What makes a better nanobody against a bacterial DUF427 protein

The target is a bacterial DUF427 domain-containing protein.

Target sequence: MKINYDDHVLADSDRTVIVENNHYFPREDVDMEHLVKSDTQYTCPWKGAATYYSVKYGDKIMKDAAWSYEEPKEKAKHIAGHLAFDRKLI

Starting nanobody, numbered sequentially along the chain: QVQLVESGGGSVQPGGSLRLSCVVSGYTSNILSIGWFRQVPGKGLEWVSGIDTFNGIPYYADSVKGRFTISQDNAKNTVYLQMNSLKPEDTAMYYCAAKVGIRGSPKGEFYWGKGTQVTVSS

Here is the predicted structure of the unmutated complex.
Amino acid sequence: MKINYDDHVLADSDRTVIVENNHYFPREDVDMEHLVKSDTQYTCPWKGAATYYSVKYGDKIMKDAAWSYEEPKEKAKHIAGHLAFDRKLI
Amino acid sequence: QVQLVESGGGSVQPGGSLRLSCVVSGYTSNILSIGWFRQVPGKGLEWVSGIDTFNGIPYYADSVKGRFTISQDNAKNTVYLQMNSLKPEDTAMYYCAAKVGIRGSPKGEFYWGKGTQVTVSS
Repeated sequence: MKINYDDHVLADSDRTVIVENNHYFPREDVDMEHLVKSDTQYTCPWKGAATYYSVKYGDKIMKDAAWSYEEPKEKAKHIAGHLAFDRKLI
Repeated sequence: QVQLVESGGGSVQPGGSLRLSCVVSGYTSNILSIGWFRQVPGKGLEWVSGIDTFNGIPYYADSVKGRFTISQDNAKNTVYLQMNSLKPEDTAMYYCAAKVGIRGSPKGEFYWGKGTQVTVSS
């Protein structure tokens, strides 16, 4: 599965994990250099606290375009550190 | 809106078995997962098991792996928790929960049943 932002490849993986109808990309398959951590907060009672990332390419910013469970609860431990992408990118 | 009704709780001796049922009404394609939590009075909620409603993949807490099996019957809008080899520490109120949300978001709303009591007495 490939995620693009304009003509840039943000993520490309054949090893995504599907959880709750979202593809979670291994972190090594994601262009982390163009993702900036956001202060937006969300906590899933089920998976734990989500970390949001914004996409930034020069002056182009898409706020909260991705999320990750960095310290997940038990149900989501198999996707720890993986990234999933906002509906606008998929 | 989604409503959840649990049944199948009761009292058993250690080593016994019970099967919990969770009947889901108002089901939509927006239900992402259905699962079970349990609570001992005065303690927090503990996640027990869940099933992804789109791909049918089950998940288990380490404390119940190999003893509990979650399954779904879409024709009956029902999720089951088969509990084998029950231990006194499995005694709790068991709650069925559903997460409702949309693809491309981590967010969702949780709907809870009223619970069914499981008691494993030694």

All structures here were modeled and every effect on binding is a prediction, not a measurement.

1. The L32P/Y59D variant ranked far worse than the starting design. In CDR1 of the nanobody, Leu32 had packed against target Glu20, and in CDR2, Tyr59 had rested on target Lys75 and His78. The variant could not be placed reliably on the target. Proline restricts the backbone and aspartate offers little packing surface, so either mutation may have been responsible.

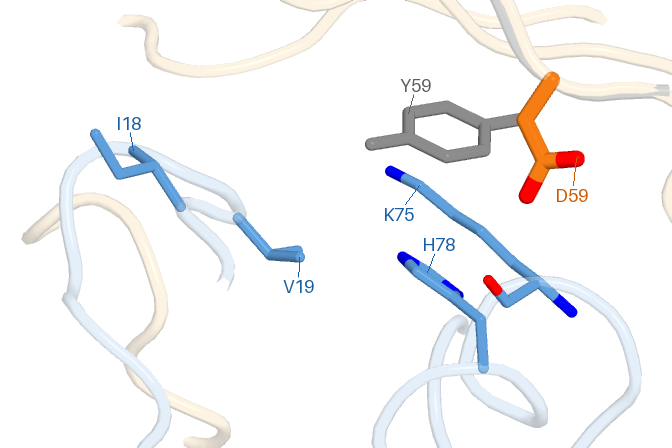
Y59D overlaid on the earlier pose near target Val19, Lys75 and His78, with the old side chain gray, the new one orange and target residues blue. These views use one predicted model apiece and draw its polar contacts as dashes; only those that persist from model to model count as bonds in the text.

2. With K99Y/F110L, both in CDR3, predicted binding was stronger than for the starting design. Lys99 had formed a salt bridge with target Glu20 but lay close to the like charge of target Lys47. Tyr99 instead packed against target Glu20, Cys44 and Trp46 and hydrogen-bonded to target Tyr42. Leu110 touched only target Pro45, whereas Phe110 had also covered Cys44 and Trp46, and the backbone of binder Pro106 lost its bond to target Tyr42. A neutral ring may suit a site flanked by both charges, although the two mutations were not separated. This variant became the running best.

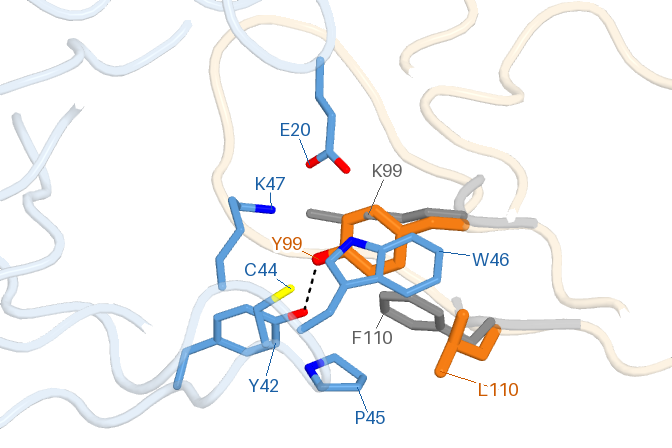
K99Y/F110L with target Glu20, Tyr42, Cys44, Pro45, Trp46 and Lys47.

3. R103K was strongly disfavored by the calculation relative to the running best. Arg103, in CDR3, had lain against target Asn21 and Ile90, and with lysine there no trustworthy pose emerged. Since the charge was conserved, the reach or flat guanidinium group of arginine probably mattered more than charge alone.

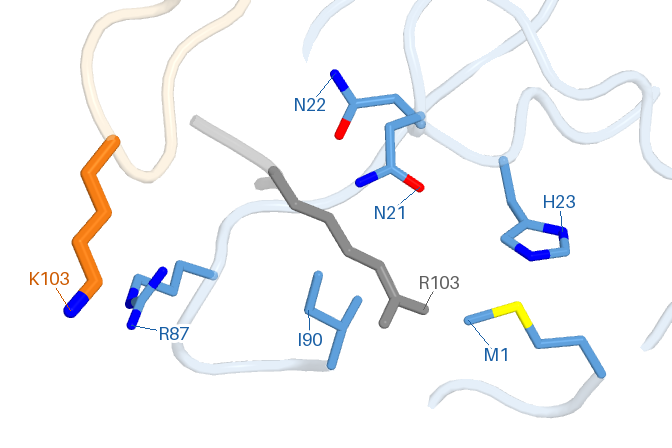
R103K superposed on the earlier pose, with target Asn21, Asn22, Arg87 and Ile90.

4. Predicted affinity decreased with G108H in CDR3. Gly108 had hydrogen-bonded to target Tyr42 through its backbone, whereas His108 packed against and bonded to target Glu20. The nanobody shifted: its Asn30 reached target Glu20 and Asn21, and its Leu32 reached target Trp46. However, binder Ser33 lost its hydrogen bonds to target Glu20 and Lys75 and its packing on Trp46. The added side chain seems to have displaced a better arrangement, and Gly108 was kept.

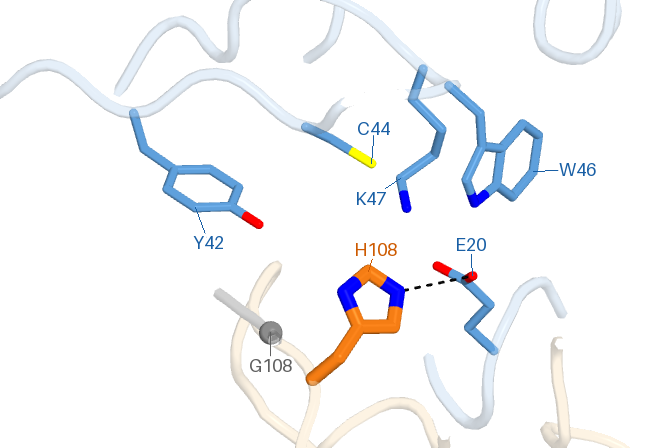
G108H with target Glu20, Tyr42, Trp46 and Lys47.

5. S33T/Y59F ranked worse than the running best. In CDR1, Thr33 retained serine's contacts with target Trp46 and Lys75 but not its hydrogen bond or packing with Glu20. Phe59 lay against target Trp46 and Lys75, giving up tyrosine's packing and hydrogen bond with His78. Binder Asp52 traded a bond to the target Glu20 backbone for a salt bridge with Lys75, and binder Phe54 left target Asn21. The looser hold around Glu20 may have outweighed the gains, which included relief of a like-charge approach between binder Asp62 and target Glu74.

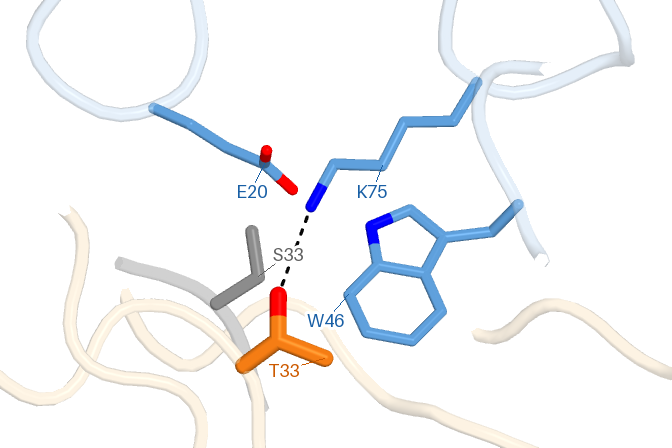
S33T with target Glu20, Trp46 and Lys75.

6. The calculation favored F54Y/Y59F/P106G. In CDR2, Tyr54 packed on target Asn21, where Phe54 had touched both Ile18 and Asn21, and Phe59 again exchanged target His78 for Trp46. Gly106, in CDR3, only grazed target Tyr42, Tyr52 and Trp67, on which proline had packed. Its neighbors now engaged target Tyr52, Ser105 by a backbone hydrogen bond and Lys107 by packing, which suggests that a more flexible loop settled differently. Binder Ser33 lost its bond to target Lys75, binder Arg103 left target Asn21, and binder Asp62 no longer crowded target Glu74. No single mutation could be credited, and all three entered the running best.

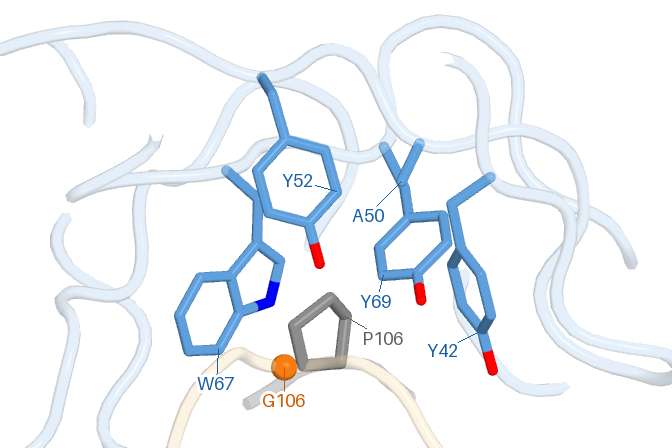
P106G with target Tyr42, Tyr52, Trp67 and Tyr69.

7. Predicted binding was much weaker for Y54G/N55D/F59L, all in CDR2, and the model gave no dependable complex. Tyr54 had contacted target Asn21, Asn55 had just brushed target Ile18, and Phe59 had packed against target Trp46 and Lys75. Removing two aromatic rings plausibly cost too much contact surface, though the new negative charge may also have contributed.

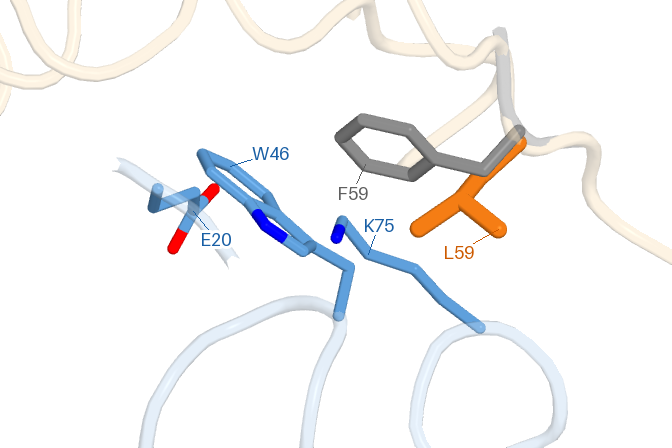
F59L placed on the earlier pose, with target Glu20, Trp46 and Lys75.

8. S105G/G106Y/G108S ranked far below the running best, with no credible pose. In CDR3, the backbones of Ser105 and Gly108 had bonded to target Tyr52 and Tyr42, respectively, while Gly106 sat lightly against the same aromatic patch. Backbone bonds depend on loop shape, so replacing both glycines may have disturbed them even though their bonding atoms remained.

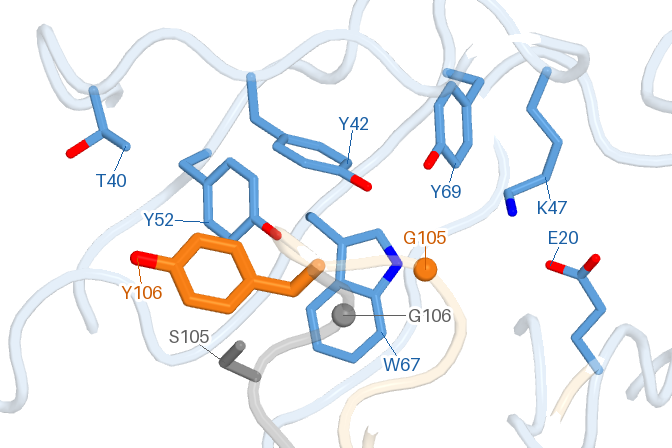
G106Y and S105G overlaid on the earlier pose, with target Tyr42, Tyr52, Trp67 and Tyr69.

9. For S105M/K107L/G108Y, predicted affinity decreased sharply. Lys107 had packed against target Tyr42 and Tyr52, between the backbone bonds made by binder Ser105 and Gly108. With three large, mostly nonpolar side chains in this stretch of CDR3, the binding mode became uncertain. An aromatic surface can welcome such groups, but a loop lying this close may have had no room for them.

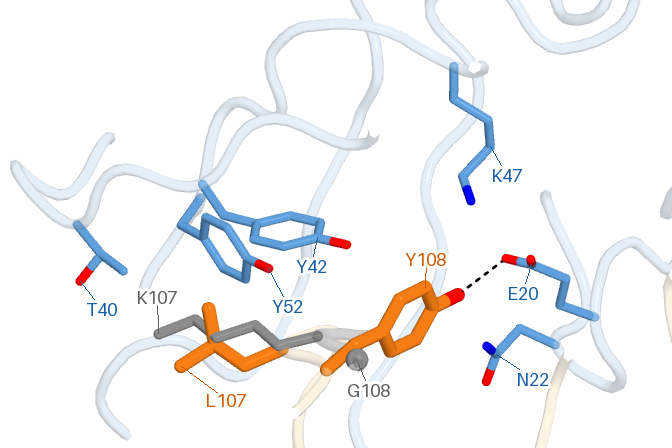
K107L/G108Y with target Glu20, Tyr42, Lys47 and Tyr52.

10. S33T, this time alone, made predicted binding stronger and joined the running best. Like serine, Thr33 hydrogen-bonded to target Glu20 and packed against target Trp46, so the contacts did not explain the gain. The extra methyl group may have filled space or steadied the hydroxyl. Variant 5 had carried both Thr33 and Phe59 yet ranked worse, which suggests that their value depended on binder Tyr54, Gly106 or both.

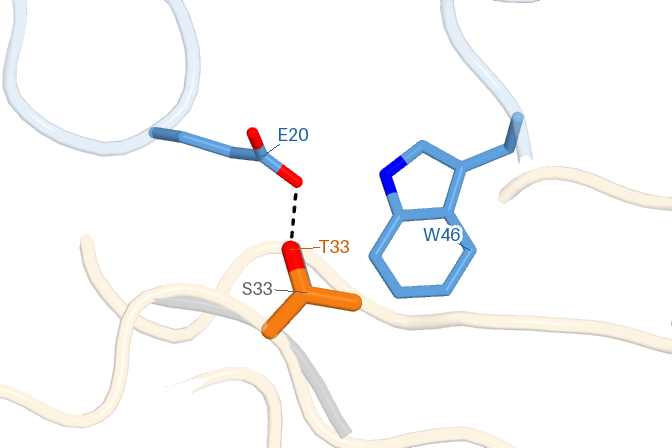
S33T with target Glu20 and Trp46.

11. The calculation strongly disfavored T33R. Threonine's bond to target Glu20 and its packing on Trp46 gave way to a complex that could not be modeled with confidence. Arginine could in principle pair with the glutamate, but it was probably too long for this site, and target Lys47 and Lys75 were nearby.

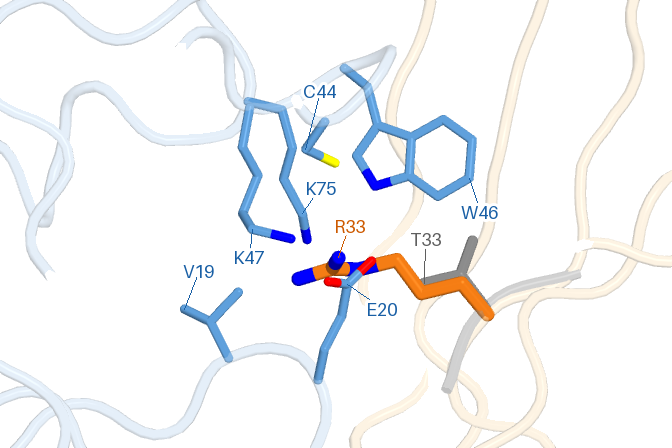
T33R superposed on the earlier pose, with target Glu20, Trp46, Lys47 and Lys75.

12. Y54N/S105P gave much weaker predicted binding and no reliable pose. In the running best, Tyr54 packed against target Ile18 and Asn21, and the Ser105 backbone bonded to target Tyr52. Asparagine offers less surface than tyrosine, while proline lacks a backbone NH and constrains the loop. Either change could have accounted for the result.

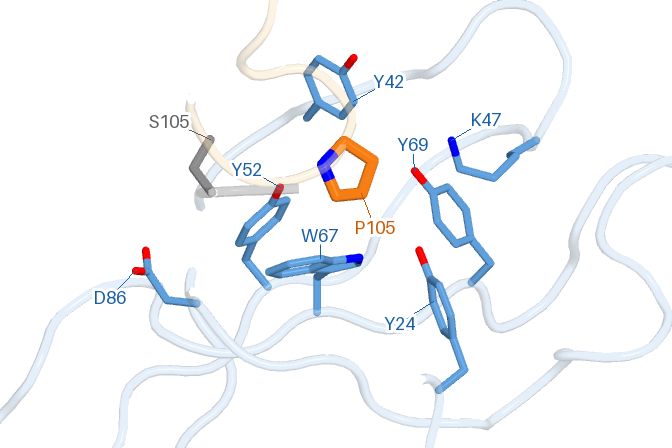
S105P placed on the earlier pose, with target Tyr42, Tyr52, Trp67 and Tyr69.

13. L32D/Y54W/G104A ranked much worse, and its placement on the target was unresolved. Leu32 had packed on target Glu20, where an aspartate would bring like charges together. Tryptophan enlarged the ring that had rested on target Ile18 and Asn21. Gly104, in CDR3, had made a backbone-to-backbone hydrogen bond with target Arg87, which even a methyl group might disturb. These possible costs could not be told apart.

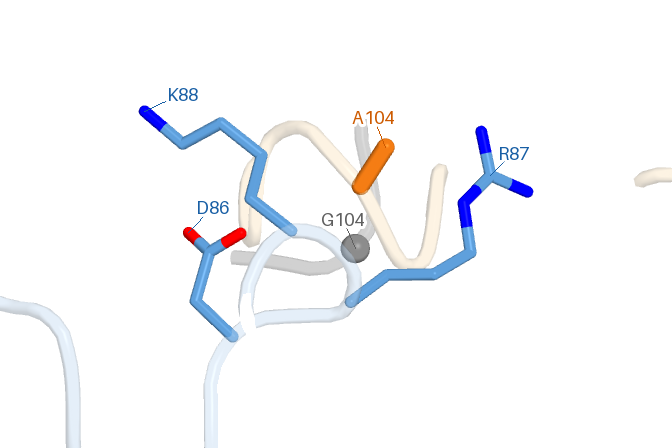
G104A overlaid on the earlier pose, with target Asp86, Arg87 and Lys88.

14. Predicted affinity fell steeply with T33S/F59Y/Y99R. Ser33 still bonded to target Glu20 but no longer packed on Trp46, while Tyr59 touched target Trp46 and Lys75 as phenylalanine had. Arg99 kept tyrosine's bond to target Tyr42 and contact with Cys44, and added a salt bridge to Glu20. However, it lost the packing on target Trp46 and sat near the positive Lys47, as Lys99 once had. The salt bridge apparently did not make up for these costs, though reversing the favorable S33T probably contributed too.

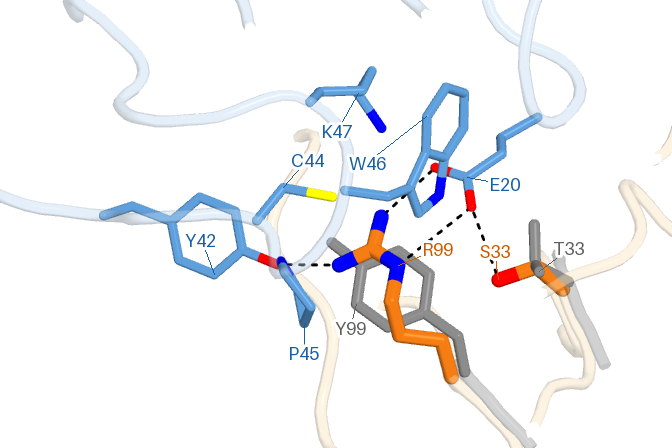
Y99R and T33S with target Glu20, Tyr42, Cys44, Trp46 and Lys47.

15. T33P/Y54F/F59I was heavily disfavored by the calculation, which found no convincing pose. Proline removed the hydroxyl that had bonded to target Glu20, and isoleucine replaced the ring lying on target Trp46 and Lys75. Phenylalanine at binder position 54 had packed on target Ile18 and Asn21 in an earlier design, so the other two mutations were the likelier causes.

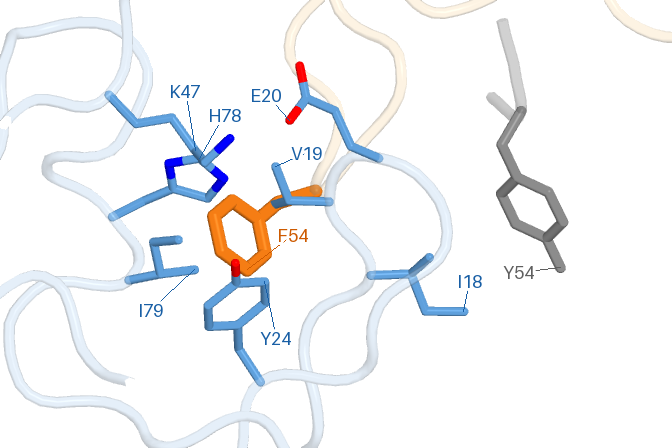
Y54F superposed on the earlier pose, with target Ile18, Val19 and Glu20.

16. With T33N/S105Q, predicted binding was far weaker and the pose was uncertain. Thr33 had engaged target Glu20 and Trp46, and the Ser105 backbone had bonded to target Tyr52. Both mutations replaced a small hydroxyl side chain with a larger amide, which suggests that polarity alone was not enough at one or both sites.

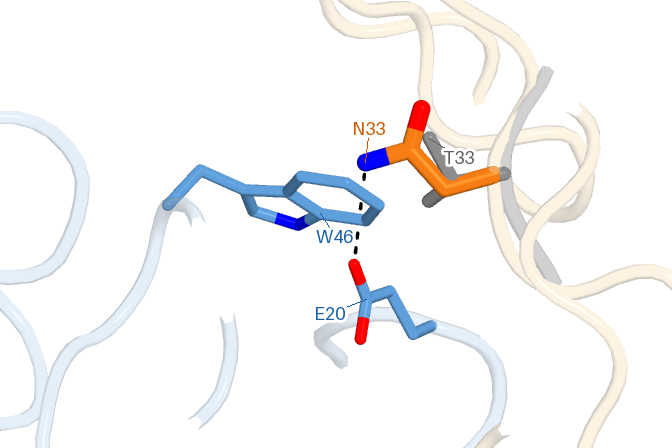
T33N with target Glu20 and Trp46.

17. L32I/T33L/F59M ranked far worse than the running best and yielded no well-defined complex. Leu32 and Thr33 had both contacted target Glu20, and Thr33 and Phe59 had both packed on target Trp46. Leu33 could not supply the hydrogen bond to the glutamate, and Met59 lacked a flat ring. Either loss, or the altered branching of Ile32, may have mattered.

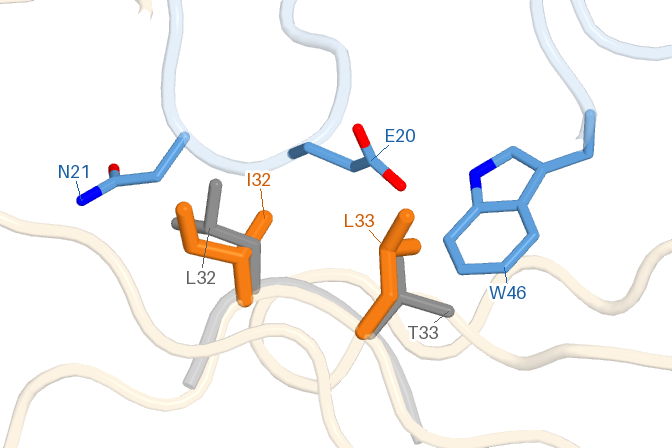
T33L and L32I placed on the earlier pose, with target Glu20, Asn21 and Trp46.

The best design overall was variant 10, carrying S33T/F54Y/Y59F/K99Y/P106G/F110L. It ranked far better than the starting design, and its interface was predicted with confidence.

Final sequence: QVQLVESGGGSVQPGGSLRLSCVVSGYTSNILTIGWFRQVPGKGLEWVSGIDTYNGIPFYADSVKGRFTISQDNAKNTVYLQMNSLKPEDTAMYYCAAYVGIRGSGKGELYWGKGTQVTVSS

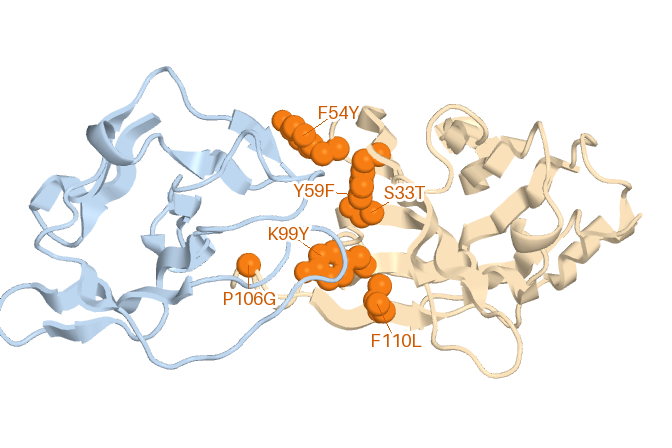
The whole final complex, with the target pale blue, the nanobody pale orange and the side chains that differ from the start as orange spheres.

The predictions favored a binder that surrounds target Trp46 and Glu20. The tryptophan was covered by binder Thr33, Phe59, Tyr99 and Leu110, together with framework Phe37 and Trp47, so this patch appears to want aromatic and nonpolar surfaces. The glutamate was held without a salt bridge, by packing from binder Leu32 and Tyr99, a hydrogen bond from Thr33 and a bond from Asp52 to its backbone. Binder position 33 did best with a small hydroxyl side chain, and position 99 with a neutral ring that also bonded to target Tyr42. In CDR2, the favored design placed Tyr54 against target Ile18 and Asn21, with Asn55 bonding to the Ile18 backbone.

Along CDR3, the predictions favored small residues that let the backbone approach the target. Binder Gly104, Ser105 and Gly108 made backbone bonds to target Arg87, Tyr52 and Tyr42, respectively, beside a flexible Gly106 and a Lys107 that packed on both tyrosines. Single mutations argued against arginine at binder position 33, lysine in place of Arg103 and histidine in place of Gly108. Combined mutations, which give less certain evidence, argued against positive charge at 99, proline or aspartate at 32, loss of the rings at 54 and 59, and added bulk in the CDR3 stretch that lies against the target's tyrosines.